# Reading a nanobody interface on YgiN

The binder covers a patch of the Pseudomonas quinol monooxygenase YgiN where helices lie beside a beta strand, presenting both hydrophobic and charged side chains. It is a nanobody, with three variable loops (CDR1, CDR2 and CDR3) on a supporting framework. All structures and binding changes here are computed predictions, not laboratory observations.

Target sequence: MFDQTVTQLALIRSRRGRSDELGAQLSTLLQPAHAAPGCLHCAVQRDAGDADLWLVHAVWSSRDALMSYLGSPQAQVFSVIIDNCSARELELRTLEGTFAAQEAAQRCAA

Starting binder: DVQLQASGGGSVQAGGSLRLSCVASQNVSRFSLVGWYRQVPGSQRERVALILEGVPQYAGSVEGRFTISRDNAKNSIYLQMNNLKPEDSAVYYCRALPGEFYWGQGTQVTVSS

Co-folded model of the target and the binder:
Amino acid sequence: MFDQTVTQLALIRSRRGRSDELGAQLSTLLQPAHAAPGCLHCAVQRDAGDADLWLVHAVWSSRDALMSYLGSPQAQVFSVIIDNCSARELELRTLEGTFAAQEAAQRCAA
Amino acid sequence: DVQLQASGGGSVQAGGSLRLSCVASQNVSRFSLVGWYRQVPGSQRERVALILEGVPQYAGSVEGRFTISRDNAKNSIYLQMNNLKPEDSAVYYCRALPGEFYWGQGTQVTVSS
């Protein structure tokens, strides 16, 4: 059986007036997730047309890598953020398919 | 809207067990996060146990003693609480997402020495 990249998308809606706080706390997830085994990319972005809606995007080299991360202490910080910011809505999707990162496409020397 | 009814609380001696139930008005398999929280009067509500994308998470104070589970056929979320201690006494609430944040009335657990 061949492993497949998986993408976890989290759509999180803040309460009115709490969007910047939610975004700042979600952004604290980036470095620990990026350091986790199998994380290929992660990002925290706000919807351009809806200031209360945030997207957390994480790409994992395999489903096993994602599930190991979800069972780790680092993933519990996500749940704490959802609680502390009183997020109104949360939707998670796990997507399968090919992911192509630009990491090998070359970075010019700065 | 999602409605959640928590039940199964009661009084028990320390070392005893209780099983809490939470019945949802909609199919629980659609929720990305389901869980149990508790609150002692005058304190902040604390996370007890939750399932995030099928992976359970537990507060350190209950790990090894409590087990969260979900039964999609019964639209129910459970918390099996074993080896209960007086500090586990609280009102227990269930929660599910996606959906509007709403705590409901909860169910009281009282553990006596």

Numbering runs sequentially along each chain rather than following an antibody scheme. Every mutation is in the binder, and each trial is compared with the current lead, initially the starting design.

## Ser32 to Asn, Leu52 to Tyr, Pro98 to Gly

Does this trio, spread across the three loops, help or harm binding? The prediction is that it harms.

In the lead, Ser32 hydrogen-bonds to the backbone of target Leu92, Leu52 rests against target Phe78 and Leu92, and Pro98 grazes target Leu90. The variant has no reliable pose. Tyrosine may crowd the site and glycine may loosen CDR3, but neither is tested alone.

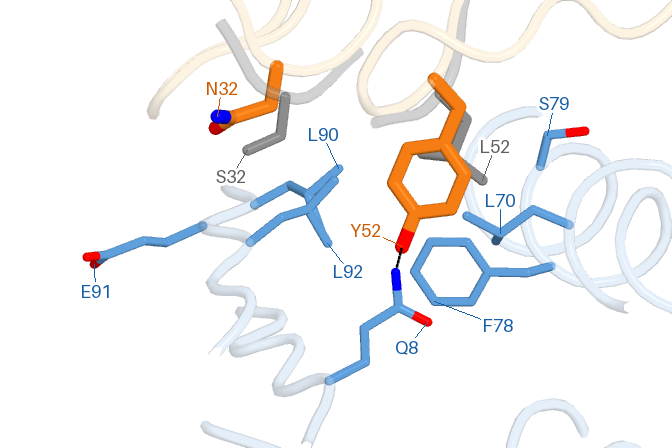
Leu52 to Tyr and Ser32 to Asn near target Phe78 and Leu92, with old side chains gray, new ones orange and target residues blue. The close-ups each come from a single predicted structure, whose polar contacts are dashed; the text goes by what most predictions agree on, which may be fewer bonds.

## Leu52 to Val, Tyr58 to Ser, Arg95 to Ser, Glu100 to Ser

What happens to binding when these CDR2 and CDR3 side chains shrink? It is predicted to go down.

Ser100 removes a negative charge near target Glu89, but Ser95 cannot keep arginine's salt bridge to target Asp83, and Val52 has less reach toward target Phe78. Tyr58 only brushes target Gln76 in the lead. Without a dependable pose, the cause stays uncertain.

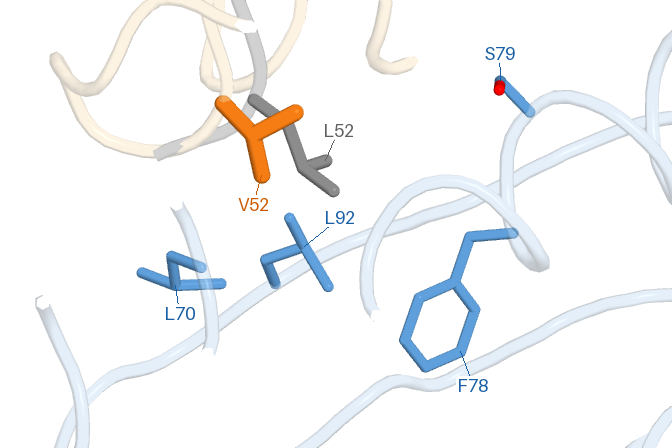
Leu52 to Val beside target Leu70, Phe78 and Leu92.

## Ser32 to Thr, Val55 to Ile

Should you expect these small enlargements to boost binding? No, a decline is predicted.

In the lead, Ser32 meets target Leu92, while Val55 in CDR2 sits against the target's helical Met67 and Leu70. Each mutation adds just one carbon, yet the variant cannot be placed with confidence, so contacts offer no explanation.

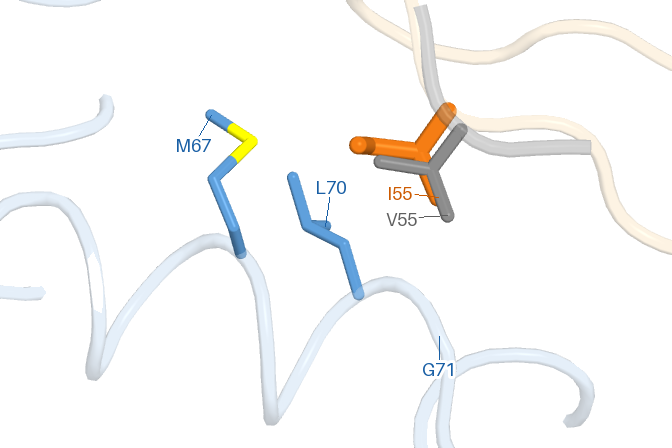
Val55 to Ile beside target Met67, Leu70 and Gly71.

## Glu53 to Ala, Val55 to Tyr

What would you expect from this CDR2 pair? Roughly unchanged binding is predicted, and the lead stays.

Ala53 gives up most of glutamate's contact with target Leu92. Tyr55 keeps target Leu70 but trades Met67 for Gly71. Elsewhere, binder Ser32 gains a hydrogen bond to the backbone of target Leu90, and binder Glu100 pairs with target Arg15. Gains and losses may cancel.

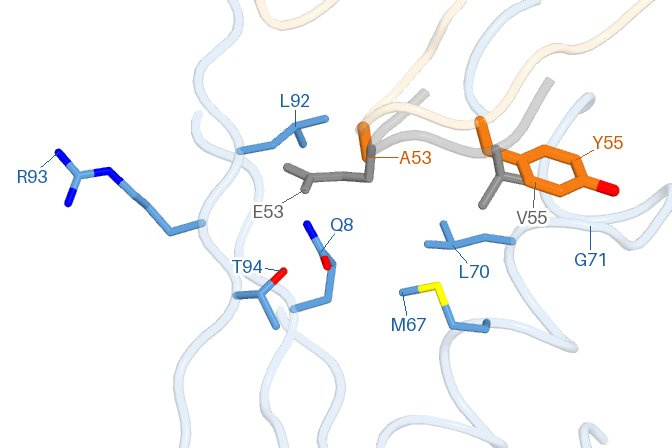
Glu53 to Ala and Val55 to Tyr near target Leu70, Gly71 and Leu92.

## Leu97 to Ile, Pro98 to Asp, Gly99 to Arg

Does this rewrite of CDR3 hold the target more firmly? Yes, far more firmly in the model, and it becomes the current lead.

Where Gly99 hardly reached the target strand, Arg99 lies against its Glu89, forms a salt bridge with Glu91 and bonds backbone to backbone with Leu90. Binder Phe101 also settles onto target Arg88 and Glu89. Ile97 still contacts target Leu90, and Asp98 still only skims it.

Binder Ser32 loses its hydrogen bond, and binder Leu33 and Leu52 lose some packing. A positive side chain on an acidic strand plausibly outweighs this, though the three mutations share the credit.

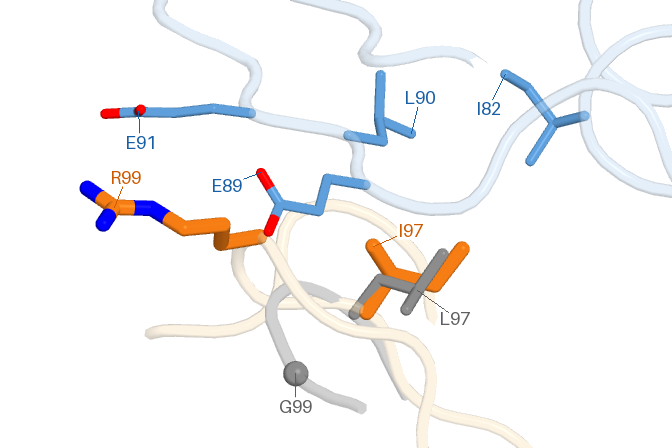
Gly99 to Arg and Leu97 to Ile near target Glu89, Leu90 and Glu91, with the old binder laid onto the new pose.

## Leu33 to Ile, Val55 to Leu

Is binding preserved after these hydrophobic swaps? No, the model has it reduced.

In CDR1, Ile33 reaches target Ile82 and Leu92, where leucine had no steady partner. Leu55 keeps valine's neighbors, but binder Leu52 leaves target Phe78 and binder Gln57 stops packing against target Gln76. The longer side chain at 55 may displace CDR2.

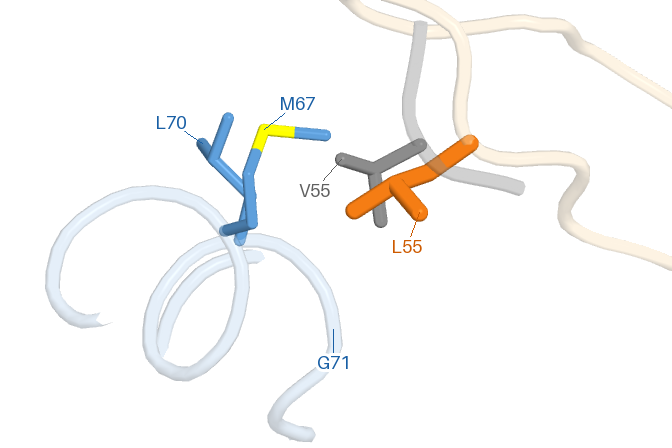
Val55 to Leu beside target Met67, Leu70 and Gly71.

## Ser32 to Thr, Val55 to Leu

Does this pairing help or harm? It harms predicted binding.

Both positions keep their partners. However, binder Leu52 shifts from target Phe78 to Leu92, binder Arg47 loses a salt bridge to target Asp83, and Arg99 stops packing against target Glu89. The repeated loss at Phe78 casts suspicion on Leu55.

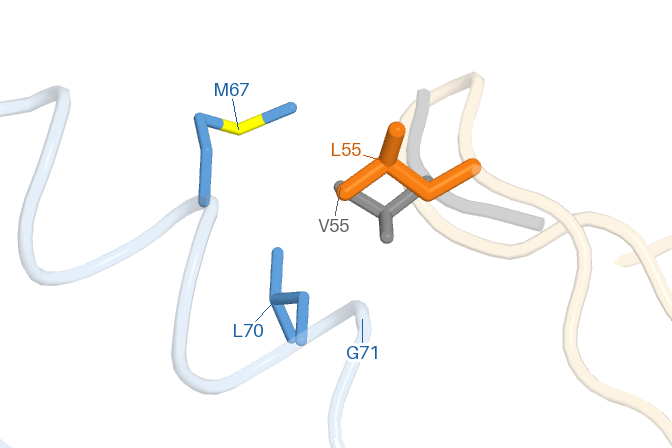
Val55 to Leu with target Met67, Leu70 and Gly71.

## Glu53 to Leu, Gln57 to Leu, Ile97 to Gly

What happens to binding in this variant? It is predicted to fall sharply.

Leucine side chains cannot make the hydrogen bonds that link Glu53 to target Thr94, or Gln57 to target Ser79 and the Leu70 backbone. Glycine removes the side chain resting on target Leu90. No trustworthy pose emerges to show which loss matters.

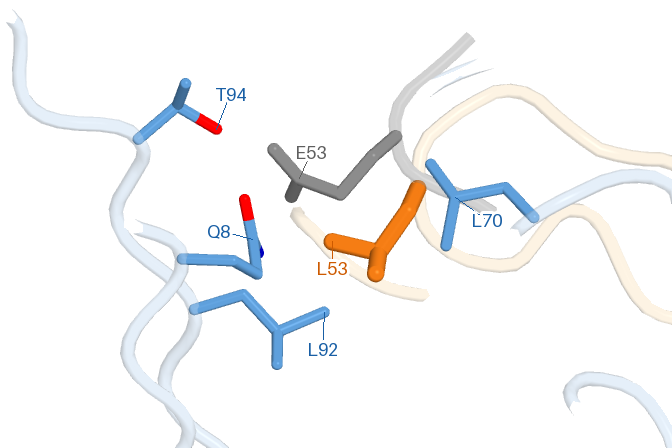
Glu53 to Leu near target Leu70, Leu92 and Thr94.

## Ser32 to Arg, Leu52 to Thr, Arg99 to Val, Phe101 to Leu

Should these four mutations boost binding? No, the model expects a steep decline.

Val99 cannot pair with target Glu91, and Leu101 replaces a ring that spans target Ile82 and the strand from Ala87 to Leu90. Arg32 and Thr52 bring charge or polarity to positions facing hydrophobic target residues. Any of these could contribute, since the pose is unresolved.

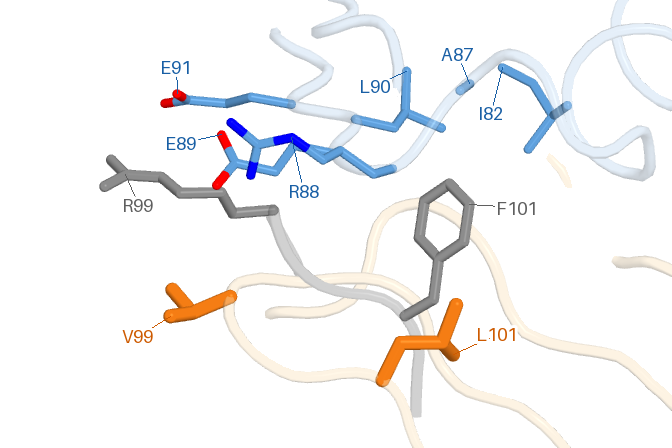
Arg99 to Val and Phe101 to Leu near target Ile82, Glu89 and Glu91, with the variant laid onto the earlier design's pose.

## Ser32 to Trp, Leu52 to Phe, Glu53 to Leu, Arg99 to Ser

What would you expect from this set? Expect much weaker binding, according to the model.

Trp32 and Phe52 add large rings where smaller side chains meet target Leu92 and Phe78. Leu53 forfeits the bond to target Thr94, and Ser99 forfeits the charge facing target Glu91. Crowding and lost attraction are both plausible, but no convincing pose confirms either.

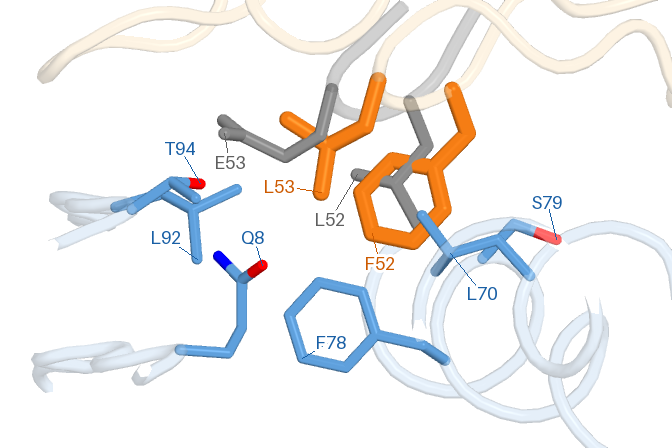
Glu53 to Leu and Leu52 to Phe near target Phe78, Leu92 and Thr94.

## Leu52 to Val, Val55 to Leu, Arg95 to Ile, Ile97 to Phe

Do these mutations leave the target more firmly bound? No, far less firmly in the prediction.

They reshape the CDR2 side chains facing target Phe78, Met67 and Leu70, remove Arg95's salt bridge to target Asp83, and add bulk at the position facing target Leu90. The variant's placement is unreliable. Hydrophobic character alone is apparently not enough.

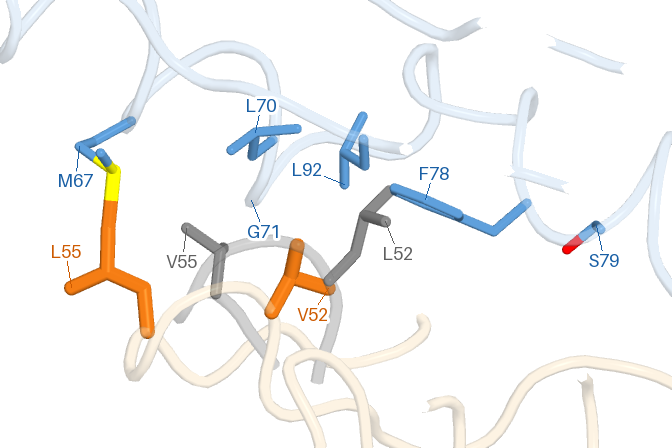
Val55 to Leu and Leu52 to Val near target Met67, Leu70 and Phe78.

## Gly54 to Glu, Val55 to Leu

Is binding preserved with these neighboring CDR2 mutations? No, it is predicted to drop.

Glu54 forms a salt bridge with target Arg63, where glycine had no steady contact, and Leu55 stays against target Met67 and Leu70. But binder Gln57 loses its hydrogen bond to the backbone of target Leu70. The new bridge may not repay a disturbed loop.

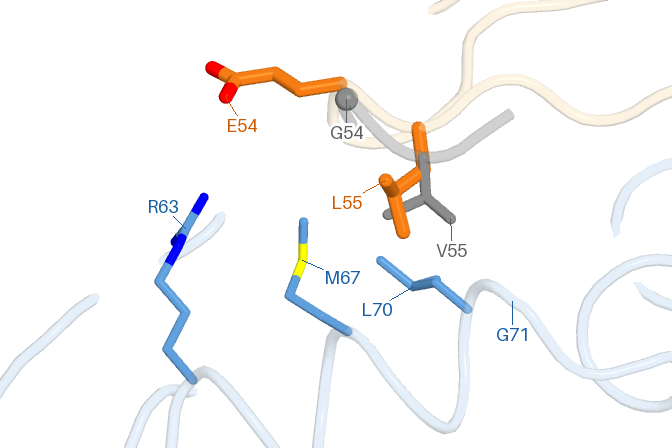
Gly54 to Glu and Val55 to Leu near target Arg63, Met67 and Leu70.

## Ser32 to Thr, Leu33 to Ile, Glu53 to Leu, Glu100 to Leu

Does this combination help or harm? It helps predicted binding, and all four mutations enter the current lead.

Thr32 keeps contact with target Leu92, and Ile33 joins it. Leu53 trades the hydrogen bond to target Thr94 for packing against Leu70 as well as Leu92. Leu100 rests on target Glu89, where glutamate had put like charges together.

Better hydrophobic coverage and less repulsion are likely reasons. Thr32, Ile33 and Leu53 all appeared in losing variants, so a combination's result is no verdict on each member.

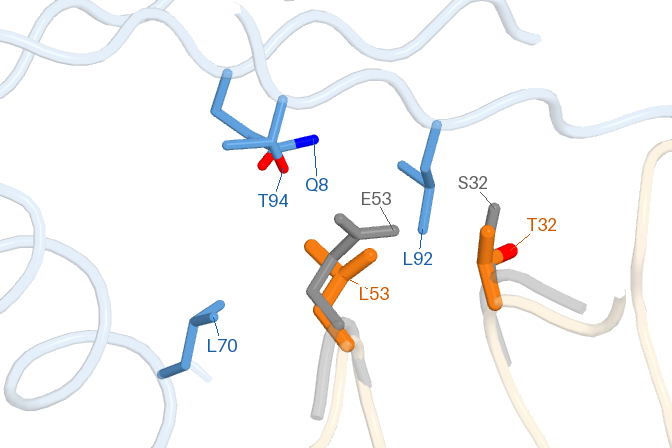
Glu53 to Leu and Ser32 to Thr near target Leu70, Leu92 and Thr94.

## Tyr58 to Thr, Arg99 to Lys, Phe101 to Val

What happens to binding here? It is predicted to stay put, and the lead is unchanged.

Lys99 keeps the backbone bond to target Leu90 and lies against Glu89 and Glu91, though without the salt bridge Arg99 now makes to Glu89. Thr58 remains peripheral. Val101 loses most of the ring's packing, at surprisingly little overall cost. A new contact between binder Leu53 and target Gln8 may partly compensate.

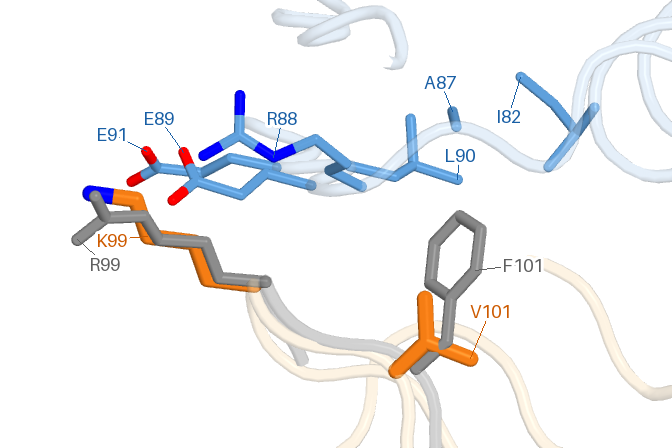
Arg99 to Lys and Phe101 to Val near target Ile82, Arg88, Glu89 and Glu91.

## Asp98 to Trp, Arg99 to Lys, Leu100 to Phe, Phe101 to Tyr

Should a more aromatic CDR3 boost binding? No, a large decline is predicted.

Trp98 scarcely meets the target, and Phe100 simply inherits leucine's contact with target Glu89. Lys99 retains only its backbone bond. Tyr101 hydrogen-bonds to the backbone of target Ile82 but no longer packs against Ile82, Ala87 or Leu90. Since lysine was tolerated before, the added bulk may be upsetting the loop.

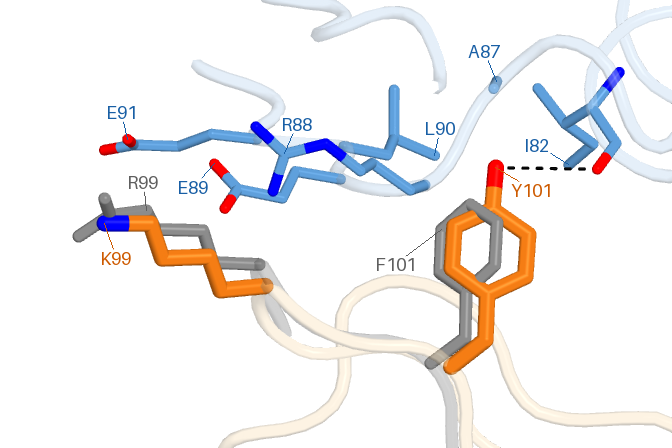
Phe101 to Tyr and Arg99 to Lys near target Ile82, Glu89 and Leu90.

## Tyr58 to Phe, Asp98 to Ile, Arg99 to Asn

What would you expect from these three? Much weaker binding is the prediction.

Tyr58 and Asp98 touch the target only lightly in the lead, whereas Arg99 pairs with target Glu89. That makes the short, neutral Asn99 the natural suspect, although there is no credible pose to check.

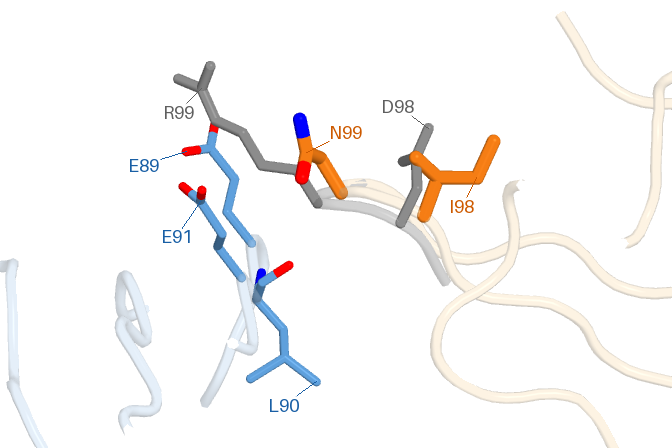
Arg99 to Asn and Asp98 to Ile near target Glu89, Leu90 and Glu91.

## Leu50 to Ile, Leu52 to Phe, Leu53 to Tyr, Tyr58 to Phe

Does this remodeled CDR2 grip more firmly? No, the computed grip is weaker.

Phe52 adds target Leu92 to its partners, Phe58's backbone bonds to target Gln76, and Ile50 still just brushes target Ser79. Tyr53, however, abandons target Leu70 and Leu92 to hydrogen-bond with Thr94. That hydrophobic contact may be worth more than the additions.

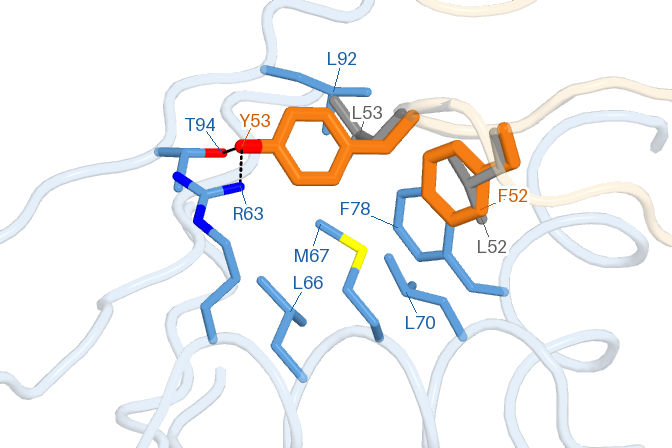
Leu53 to Tyr and Leu52 to Phe near target Leu70, Phe78, Leu92 and Thr94.

## Arg95 to Leu, Ile97 to Val

Is binding preserved with this CDR3 pair? In the model it is preserved and improved, making this the current lead.

Position 95 exchanges its salt bridge to target Asp83 for packing against Ile82. Val97 eases away from target Leu90, while binder Ile33 gains Leu90 and Ile82, and framework Tyr37 also reaches Ile82. Binder Arg47 loses its bridge to target Asp83, and Gln57 its bond to target Ser79.

A tighter hydrophobic cluster seems to outweigh these polar links, perhaps because water competes for exposed charges.

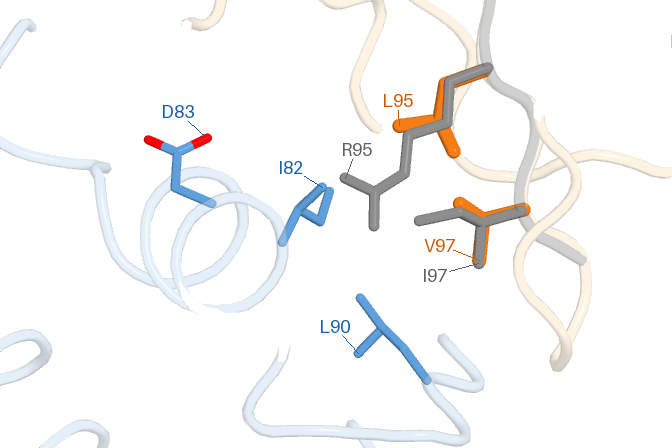
Arg95 to Leu and Ile97 to Val near target Ile82, Asp83 and Leu90.

## Leu95 to Arg, Phe101 to Pro

Does this pair help or harm? It is predicted to harm.

Arg95 restores the salt bridge to target Asp83, but binder Ile33 and Tyr37 withdraw from target Ile82. Pro101 merely grazes target Arg88, losing the ring's broad contact. This supports the cluster's value, though proline may also distort CDR3.

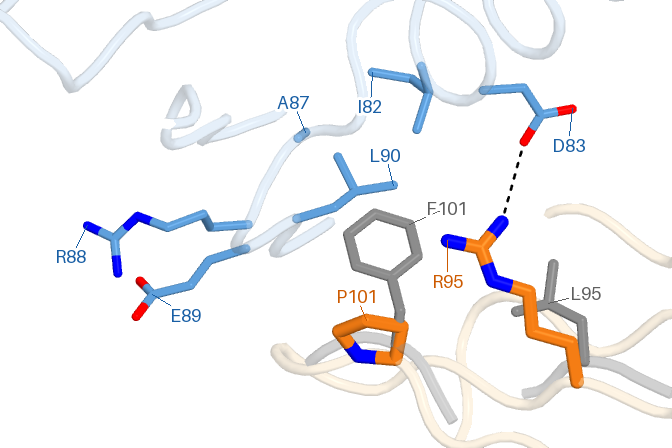
Phe101 to Pro and Leu95 to Arg near target Ile82, Asp83 and Arg88.

## What this target wants

The best design comes from the trial of Arg95 to Leu with Ile97 to Val. It also carries Thr32, Ile33, Leu53, Asp98, Arg99 and Leu100. Its interface is modeled with confidence, and its predicted binding is far better than that of the starting design.

Final binder: DVQLQASGGGSVQAGGSLRLSCVASQNVSRFTIVGWYRQVPGSQRERVALILLGVPQYAGSVEGRFTISRDNAKNSIYLQMNNLKPEDSAVYYCLAVDRLFYWGQGTQVTVSS

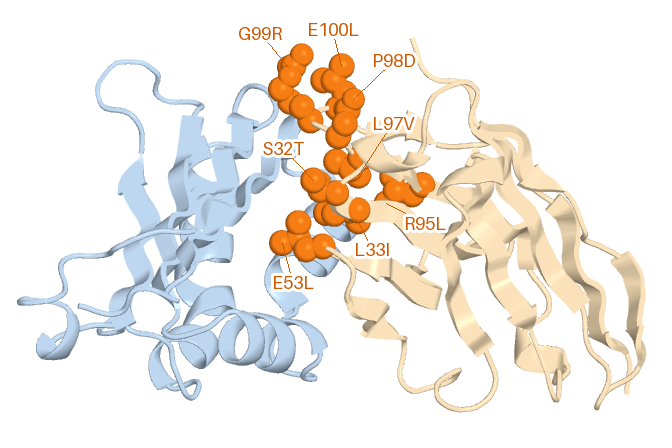
The whole final complex, with the target pale blue, the binder pale orange and side chains that differ from the start as orange spheres.

The predictions favor well-fitted hydrophobic side chains. Binder Ile33, Tyr37, Leu95, Phe101 and Trp103 surround target Ile82, while Thr32, Ile33 and Leu53 cover target Leu92. Binder Leu52, Leu53 and Val55 share target Leu70, with Leu52 also reaching Phe78 and Val55 reaching Met67.

Along the target strand, they favor a long, positive side chain at binder position 99, facing Glu89 and Glu91 while its backbone bonds to Leu90, and an uncharged neighbor at 100. Polar anchors remain from binder Tyr37 to target Asp83 and from binder Gln57 to the target backbone.

They disfavor replacing Leu52, putting leucine or isoleucine at 55, putting short neutral residues at 99, and crowding CDR3 with rings, although each of these was tried only alongside other mutations. In these models, an extra salt bridge or hydrogen bond is no guarantee of a gain, especially when it costs hydrophobic packing.